# A nanobody against a Sphingobacterium lipocalin-like protein

The binder covers a surface made mostly of beta strands, along with neighboring loops, on a lipocalin-like protein from Sphingobacterium. It is a 119-residue nanobody, numbered sequentially and not by an antibody scheme. All structures and outcomes here come from computer prediction, with no laboratory measurement behind them.

Target sequence: MITQLQKQYGGTWIDRKTTRCLQITFDNDQFVTIIDWTRKYQSREHGDVYKAYIKKDTLVMPEDKDHHAPYSEITIENNKLIYRTKSTGIQKISIWDKQVFSRK

Starting nanobody: EVQLVESGGGLVQPGGSLRLSCAASGRTYRILEIGWFRQAPGQEREFVALIRWSDGGTDYSDSAKGRFTISRDNAKNTVYLQMNSLKPEDTGVYFCAASDILKSGVLYWGQGTQVTVSS

Modelled complex:
């Protein structure tokens, strides 16, 4: 039943510290579309658009080395959206980054 | 994309101090880590210090510990390297580097600023 996940994840989220925004729209029971922009620097129309897989209660973006896309996961915890990304630091070591978003 | 511009290099006597600046512009919200490398003539670039954008955590090379301090001014998107007790072996071109949260394995580099420690 996709409706509960749609209520939990769907819509627009903001990290007010950075003004990064995520708009999450459910395409089907396997994927969501995410529009990702930083309001201080760009409009939504110029944001990044990508898909995430629905894996149980988690949205997952698999690593894609050909496009330099890191592995990422998105969850809901205490009515906050938690975006975790496994990226590479300046010493070429993998580092988990966590960013917290609130509903807009 | 992130652009980095270094400044603050110069000539200093042994035991002296310099403060380097790295001004970041562009998609600075993408920065995961930002820091400094240095390169002496004929040598490979070596890590000096870093600061993690999200939480301010720092790390230093063995040669920098106790003498150098990395810090940032979030309002100006600027990172500083305070270098104290400078030695001739600290001479080299100092480069600012930043990594991108959303582009794994991609580093942005500044053009470098020369630091010369000599009598």
């Amino acid at each position: 039943m996709i409706t509960q996940l749609q209520k939990q994840y769907g819509g627009t989220w903001i990290d007010r510290k950075t003004t990064r925004c995520l708009q999450i729209t459910f395409d089907n029971d396997q994927f969501v579309t995410i529009i990702d922009w930083t309001r201080k620097y760009q409009s939504r129309e110029h944001g990044d658009v990508y898909k995430a897989y629905i894996k149980k209660d988690t949205l997952v973006m698999p690593e894609d080395k050909d496009h330099h896309a890191p592995y990422s996961e998105i969850t809901i915890e205490n009515n906050k959206l938690i975006y975790r990304t496994k990226s590479t630091g300046i010493q070429k070591i993998s580092i988990w980054d966590k960013q917290v978003f609130s509903r807009k | 994309e992130v652009q980095l511009v270094e400044s603050g290099g110069g000539l200093v006597q042994p035991g002296g101090s310099l403060r380097l600046s790295c001004a970041a512009s562009g998609r600075t919200y993408r920065i995961l880590e930002i820091g400094w490398f240095r390169q002496a003539p004929g040598q490979e670039r070596e890590f000096v210090a870093l600061i993690r954008w999200s939480d301010g955590g720092t790390d230093y090379s063995d040669s920098a510990k106790g003498r150098f301090t990395i810090s940032r001014d979030n309002a100006k998107n600027t990172v500083y390297l305070q270098m104290n007790s400078l030695k001739p072996e600290d001479t080299g071109v100092y480069f600012c580097a930043a990594s991108d949260i959303l582009k794994s394995g991609v580093l942005y580099w500044g053009q470098g600023t020369q630091v010369t420690v000599s009598s």

Each step makes one swap in the working design, the best nanobody so far, and is judged against it. Target residues are identified as such, and all others belong to the binder.

1. What does p.Asp59Lys do in CDR2? It scores above the starting design. The aspartate only grazes target Gln91, whereas lysine hydrogen-bonds to it, probably helped by its longer reach and donor amine. Lys59 enters the working design.

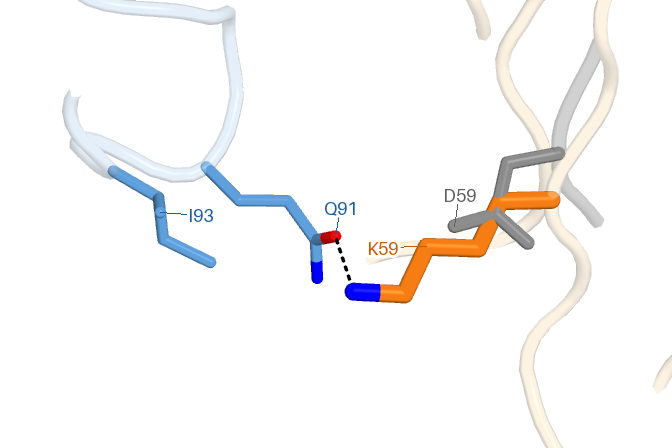
The p.Asp59Lys swap near target Gln91 and Ile93, with the old side chain gray, the new one orange and target residues blue. Dashes in these pictures mark polar contacts in a single prediction; only those that persist from model to model count as bonds in the text.

2. How does p.Ser99Asp fare in CDR3? It ranks lower, so serine stays. Both residues lie against target Gly89 and Ile90, but only serine hydrogen-bonds to the backbone of target Thr88. Aspartate has no hydroxyl to donate, which may explain the result, and Ile101 also loses its backbone bond to target Ser87.

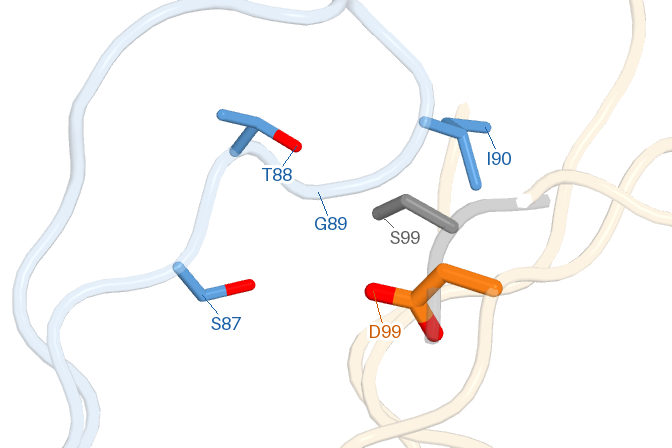
The p.Ser99Asp swap beside target Ser87, Thr88, Gly89 and Ile90.

3. What follows from p.Ala98Pro at the base of CDR3? The swap is computed to be strongly unfavorable and is dropped. Alanine has little contact with target Ile90, yet the variant cannot be placed reliably on the target. Proline restricts the backbone and may distort the support for the loop.

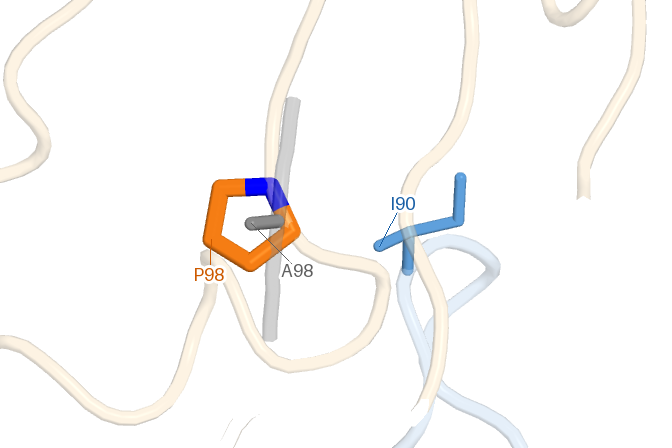
The p.Ala98Pro variant laid onto the earlier design's pose, near target Ile90.

4. Where does p.Ser104Leu in CDR3 rank? It ranks higher and is carried forward. Serine's hydrogen bond to target Thr88 goes, but the backbone bonds to target His68 remain. Leucine keeps the contact with target Pro70 and adds packing against target Glu63, His68 and Ser87. Filling this space seems to be worth more than the lost bond.

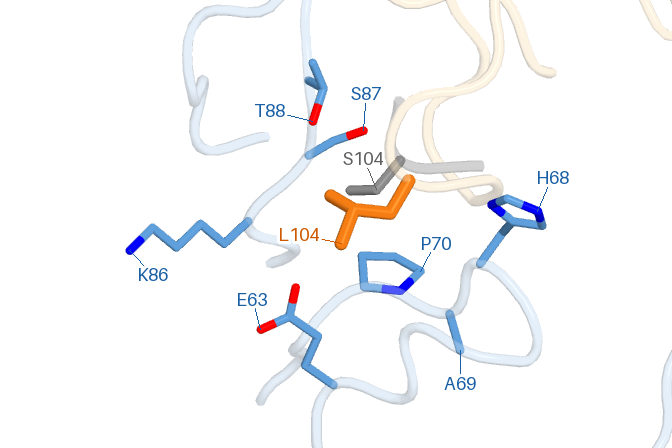
The p.Ser104Leu swap among target Glu63, His68, Pro70, Ser87 and Thr88.

5. What is the effect of p.Lys103Gly, also in CDR3? It scores far below the working design, which keeps lysine. Either residue merely brushes target His68 and Pro70, so direct contacts do not explain the drop. Asp100 loses its backbone bond to target Ser87, hinting that glycine loosens the loop.

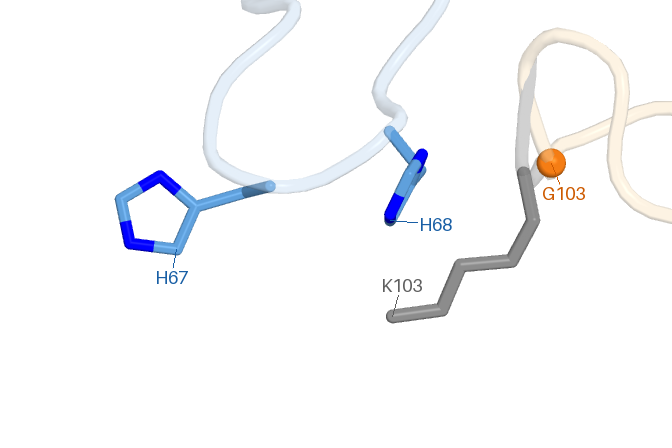
The p.Lys103Gly swap near target His67 and His68.

6. How does p.Leu102Phe in CDR3 compare? It ranks about level, and leucine is retained. Leucine lightly touches target Arg20, His68, Pro70, Thr85 and Ser87, while phenylalanine settles against target Arg20. The ring appears to fit without offering a net benefit.

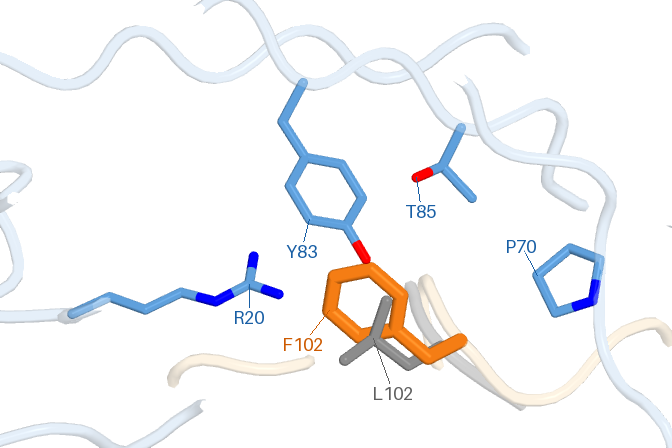
The p.Leu102Phe swap near target Arg20, Pro70, Tyr83 and Thr85.

7. What happens with p.Asp100Trp in CDR3? The variant ranks much lower and is set aside. Aspartate's backbone hydrogen-bonds to target Ser87, which tryptophan hardly reaches. Elsewhere, Arg27 and Arg30 gain salt bridges, but Arg30 also nears the like charge of target Arg20, and Glu33 leaves target Gly89. The bulky ring may be shifting the loops.

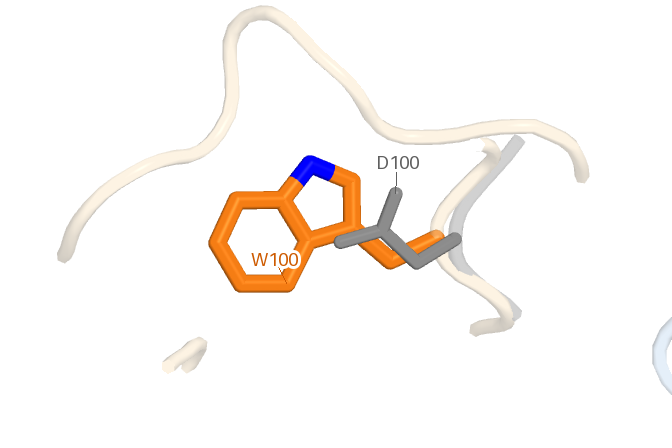
The p.Asp100Trp swap, with no target residue close enough to be drawn.

8. What comes of p.Leu32Ala in CDR1? It is computed to be highly unfavorable, so leucine remains. Leucine rests on target Ser87, Ile95 and Asp97, and alanine is too short for more than glancing contact. Despite some new contacts elsewhere, Asp100 and Ile101 both lose their backbone bonds to target Ser87, suggesting that Leu32 helps seat CDR3.

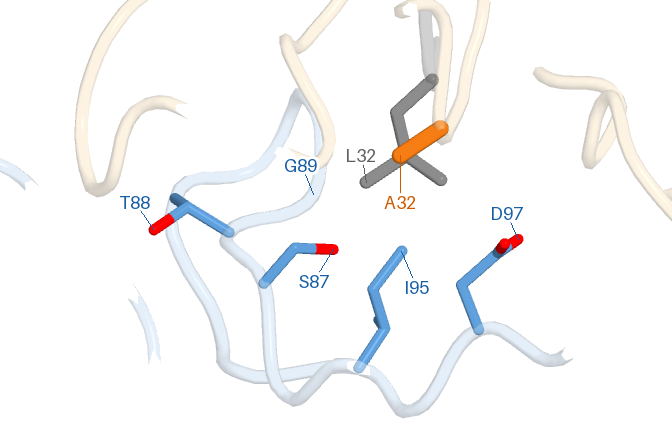
The p.Leu32Ala swap near target Ser87, Ile95 and Asp97.

9. How does p.Tyr29Asn in CDR1 score? It scores far above the working design and replaces it. Tyrosine lies against target Thr38 and Tyr41 and hydrogen-bonds to target Gln42. Asparagine keeps a bond to that glutamine, adds bonds to target Asp36 (backbone included) and Asp48, and packs against target Arg20 and Trp37. Its small amide, both donor and acceptor, seems well matched to this polar patch. Arg27 also gains a salt bridge to target Asp48 and bonds to the backbone of target His46 and Gly47, though a few CDR2 and CDR3 contacts lapse.

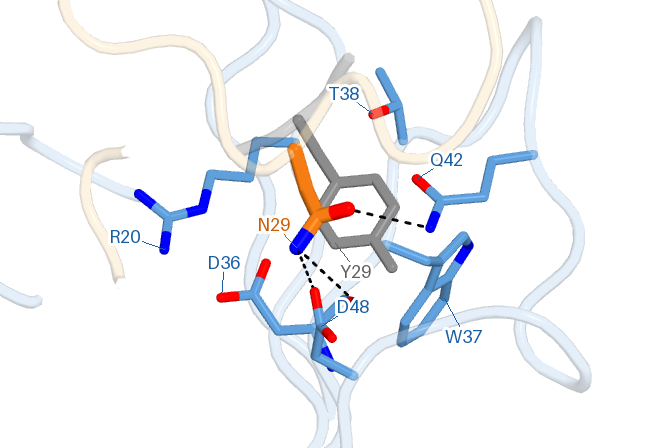
The p.Tyr29Asn swap, with the old binder laid onto the new pose, among target Arg20, Asp36, Trp37, Thr38, Gln42 and Asp48.

10. What does p.Ser54Leu bring to CDR2? It ranks far lower and is discarded. Serine hydrogen-bonds to target Asp97 and rests against target Gln99, while leucine only skims target Thr18. A nonpolar side chain cannot replace that bond, and Arg27 also loses its bonds to the target backbone as the CDR1 contacts rearrange.

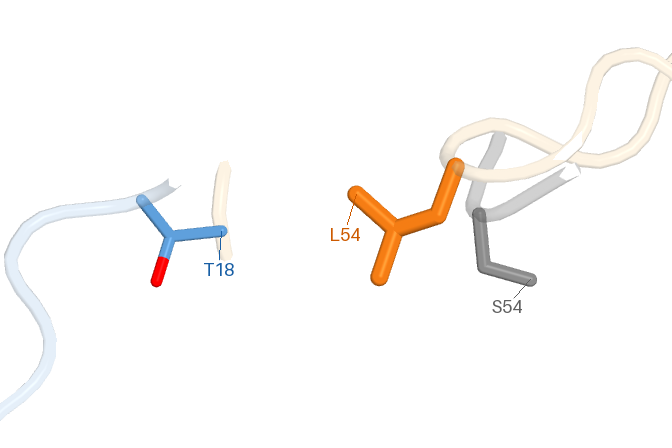
The p.Ser54Leu swap near target Thr18, with the old binder laid onto the new pose.

11. What is the result of p.Gly105Asp in CDR3? The score is essentially unchanged, and glycine stays. Aspartate preserves the backbone bond to target Thr88 and adds a side-chain bond to it. Losses elsewhere, including the bond from Ile101 to target Ser87, may cancel that gain.

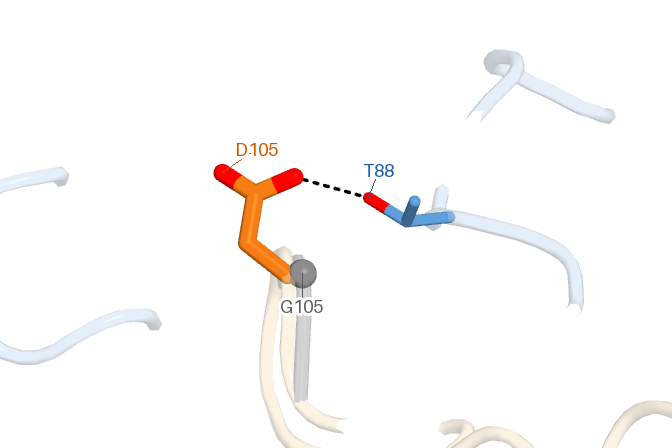
The p.Gly105Asp swap beside target Thr88.

12. How does p.Ala98Trp fare at the base of CDR3? It scores well below the working design and is not kept. Like alanine, tryptophan scarcely meets target Ile90, but distant Arg27 trades target His46, Gly47 and Asp48 for target Tyr41 and Gln42. Together with the proline result, this suggests that Ala98 matters for the nanobody's own shape.

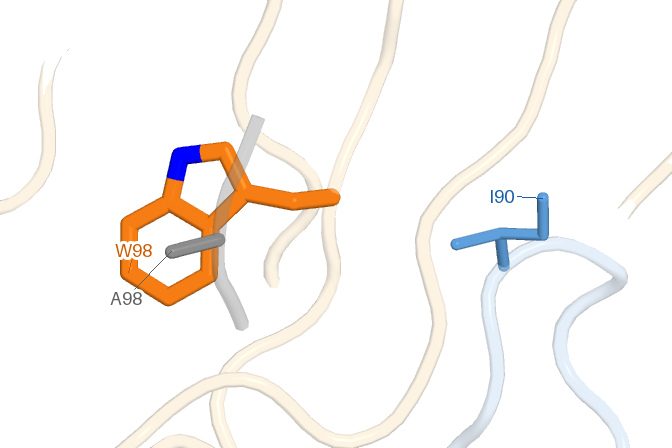
The p.Ala98Trp swap near target Ile90.

13. What does p.Gly35Asp do at the end of CDR1? It is computed to be very unfavorable, and glycine is kept. Glycine makes only slight contact with target Ile90, and the aspartate variant yields no dependable model of the complex. There may be no room for a charged side chain so near that hydrophobic residue.

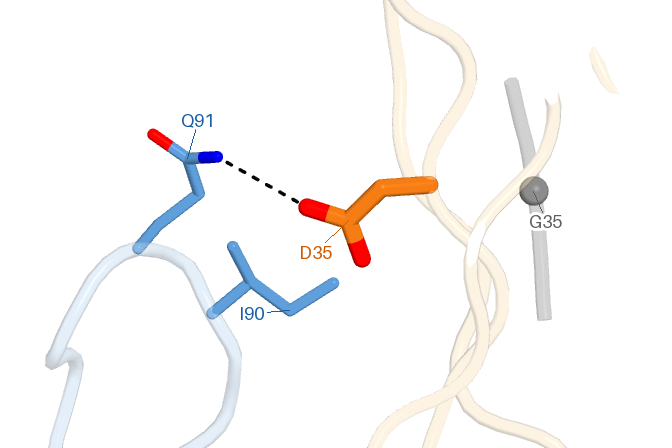
The p.Gly35Asp swap near target Ile90 and Gln91.

14. Where does p.Arg52Leu in CDR2 land? It ranks lower, leaving arginine in place. Arginine lies along target Ile95 and forms a salt bridge with target Asp97, whereas leucine holds no consistent contact. The site appears to need arginine's length, its charge or both.

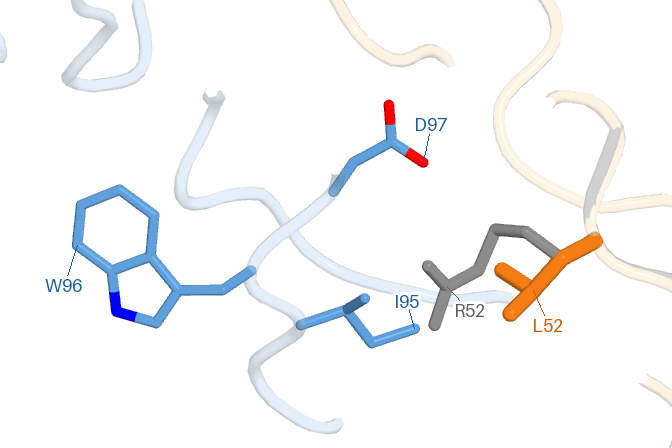
The p.Arg52Leu swap near target Ile95, Trp96 and Asp97.

15. How does p.Leu32Thr in CDR1 compare? It scores below the working design, so leucine stays. Leucine now packs against target Ser87 and Asp97, and threonine keeps only the latter. As with alanine, Asp100 and Ile101 lose their backbone bonds to target Ser87, so both shorter residues seem to leave CDR3 less well supported.

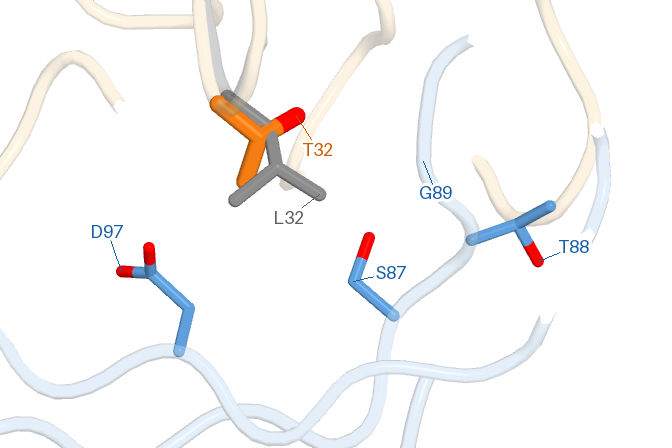
The p.Leu32Thr swap near target Ser87, Thr88, Gly89 and Asp97.

16. What follows from p.Leu107Trp in CDR3? The variant ranks far lower and is dropped. Leucine nestles against target Ile90 and Lys92, but tryptophan finds no lasting contact, and Asn29 loses its bond to target Gln42. The large ring probably cannot fit where leucine does.

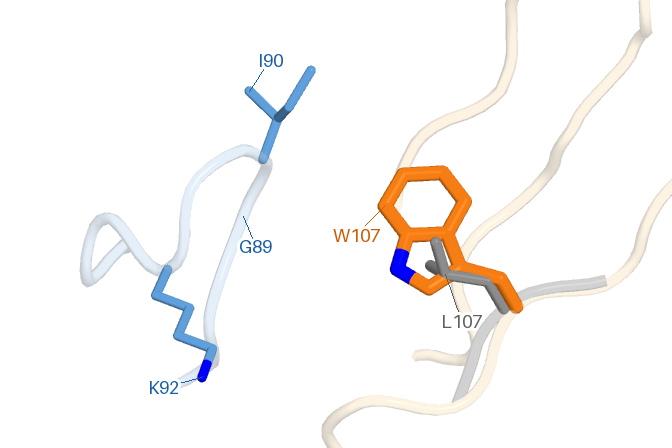
The p.Leu107Trp swap near target Gly89, Ile90 and Lys92.

17. What is the effect of p.Arg30Gly in CDR1? It is computed to be strongly unfavorable, and arginine is retained. The salt bridge to target Asp48 disappears, with no stable contact from glycine in its place. Arg27 and Thr28 lose hydrogen bonds too, so added loop flexibility may compound the loss of charge.

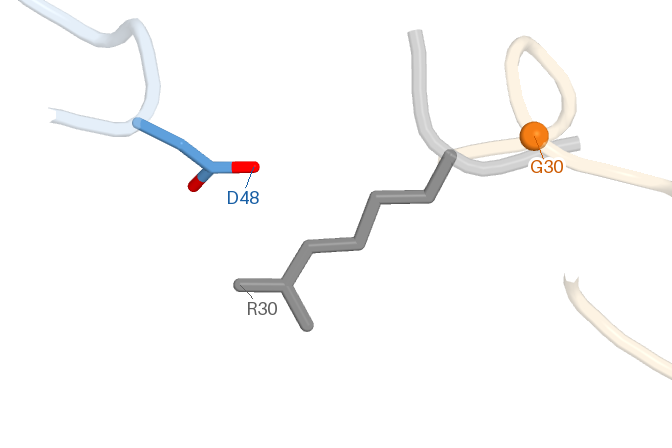
The p.Arg30Gly swap near target Asp48.

The best design overall carries p.Asp59Lys, p.Ser104Leu and p.Tyr29Asn. It ranks far higher than the starting nanobody, and its interface is predicted with confidence.

Final nanobody: EVQLVESGGGLVQPGGSLRLSCAASGRTNRILEIGWFRQAPGQEREFVALIRWSDGGTKYSDSAKGRFTISRDNAKNTVYLQMNSLKPEDTGVYFCAASDILKLGVLYWGQGTQVTVSS

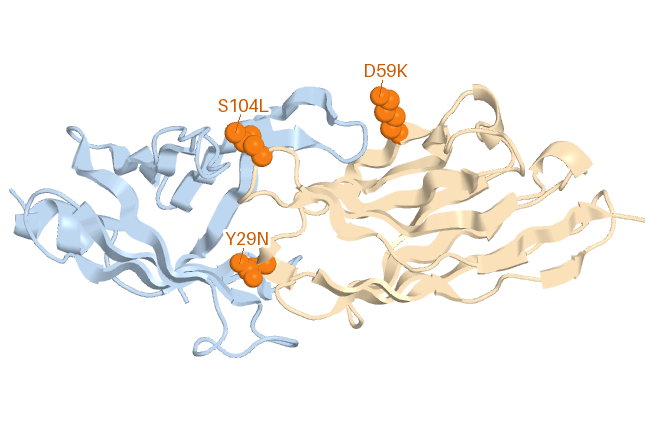
The whole final complex, with the target pale blue, the binder pale orange and the side chains that differ from the start as orange spheres.

At the polar patch of target Asp36, Gln42 and Asp48, the predictions favor a small amide at binder position 29, flanked by Arg27 and Arg30 pairing with target Asp48. From CDR2 they favor Arg52 and the hydroxyl of Ser54 at target Asp97, and a long donor such as Lys59 at target Gln91.

Along target Ser87 to Ile90, they favor preserving the hydrogen bonds from the Ser99 side chain and the Asp100 and Ile101 backbone. Leucine is the preferred residue among those tried at binder positions 32, 104 and 107, where it meets target Ser87, Pro70 and Ile90 respectively. Glu33, Phe37 and Leu50 also surround target Ile90, though they are never varied.

Positions 102 and 105 each tolerate the one swap tried, without gain. The predictions argue against shortening Leu32, putting leucine at 52 or 54, aspartate at 35 or 99, glycine at 30 or 103, proline at 98, or tryptophan at 98, 100 or 107. They also favor keeping Gly35, Ala98 and Lys103, which hardly contact the target but may hold the binder in shape.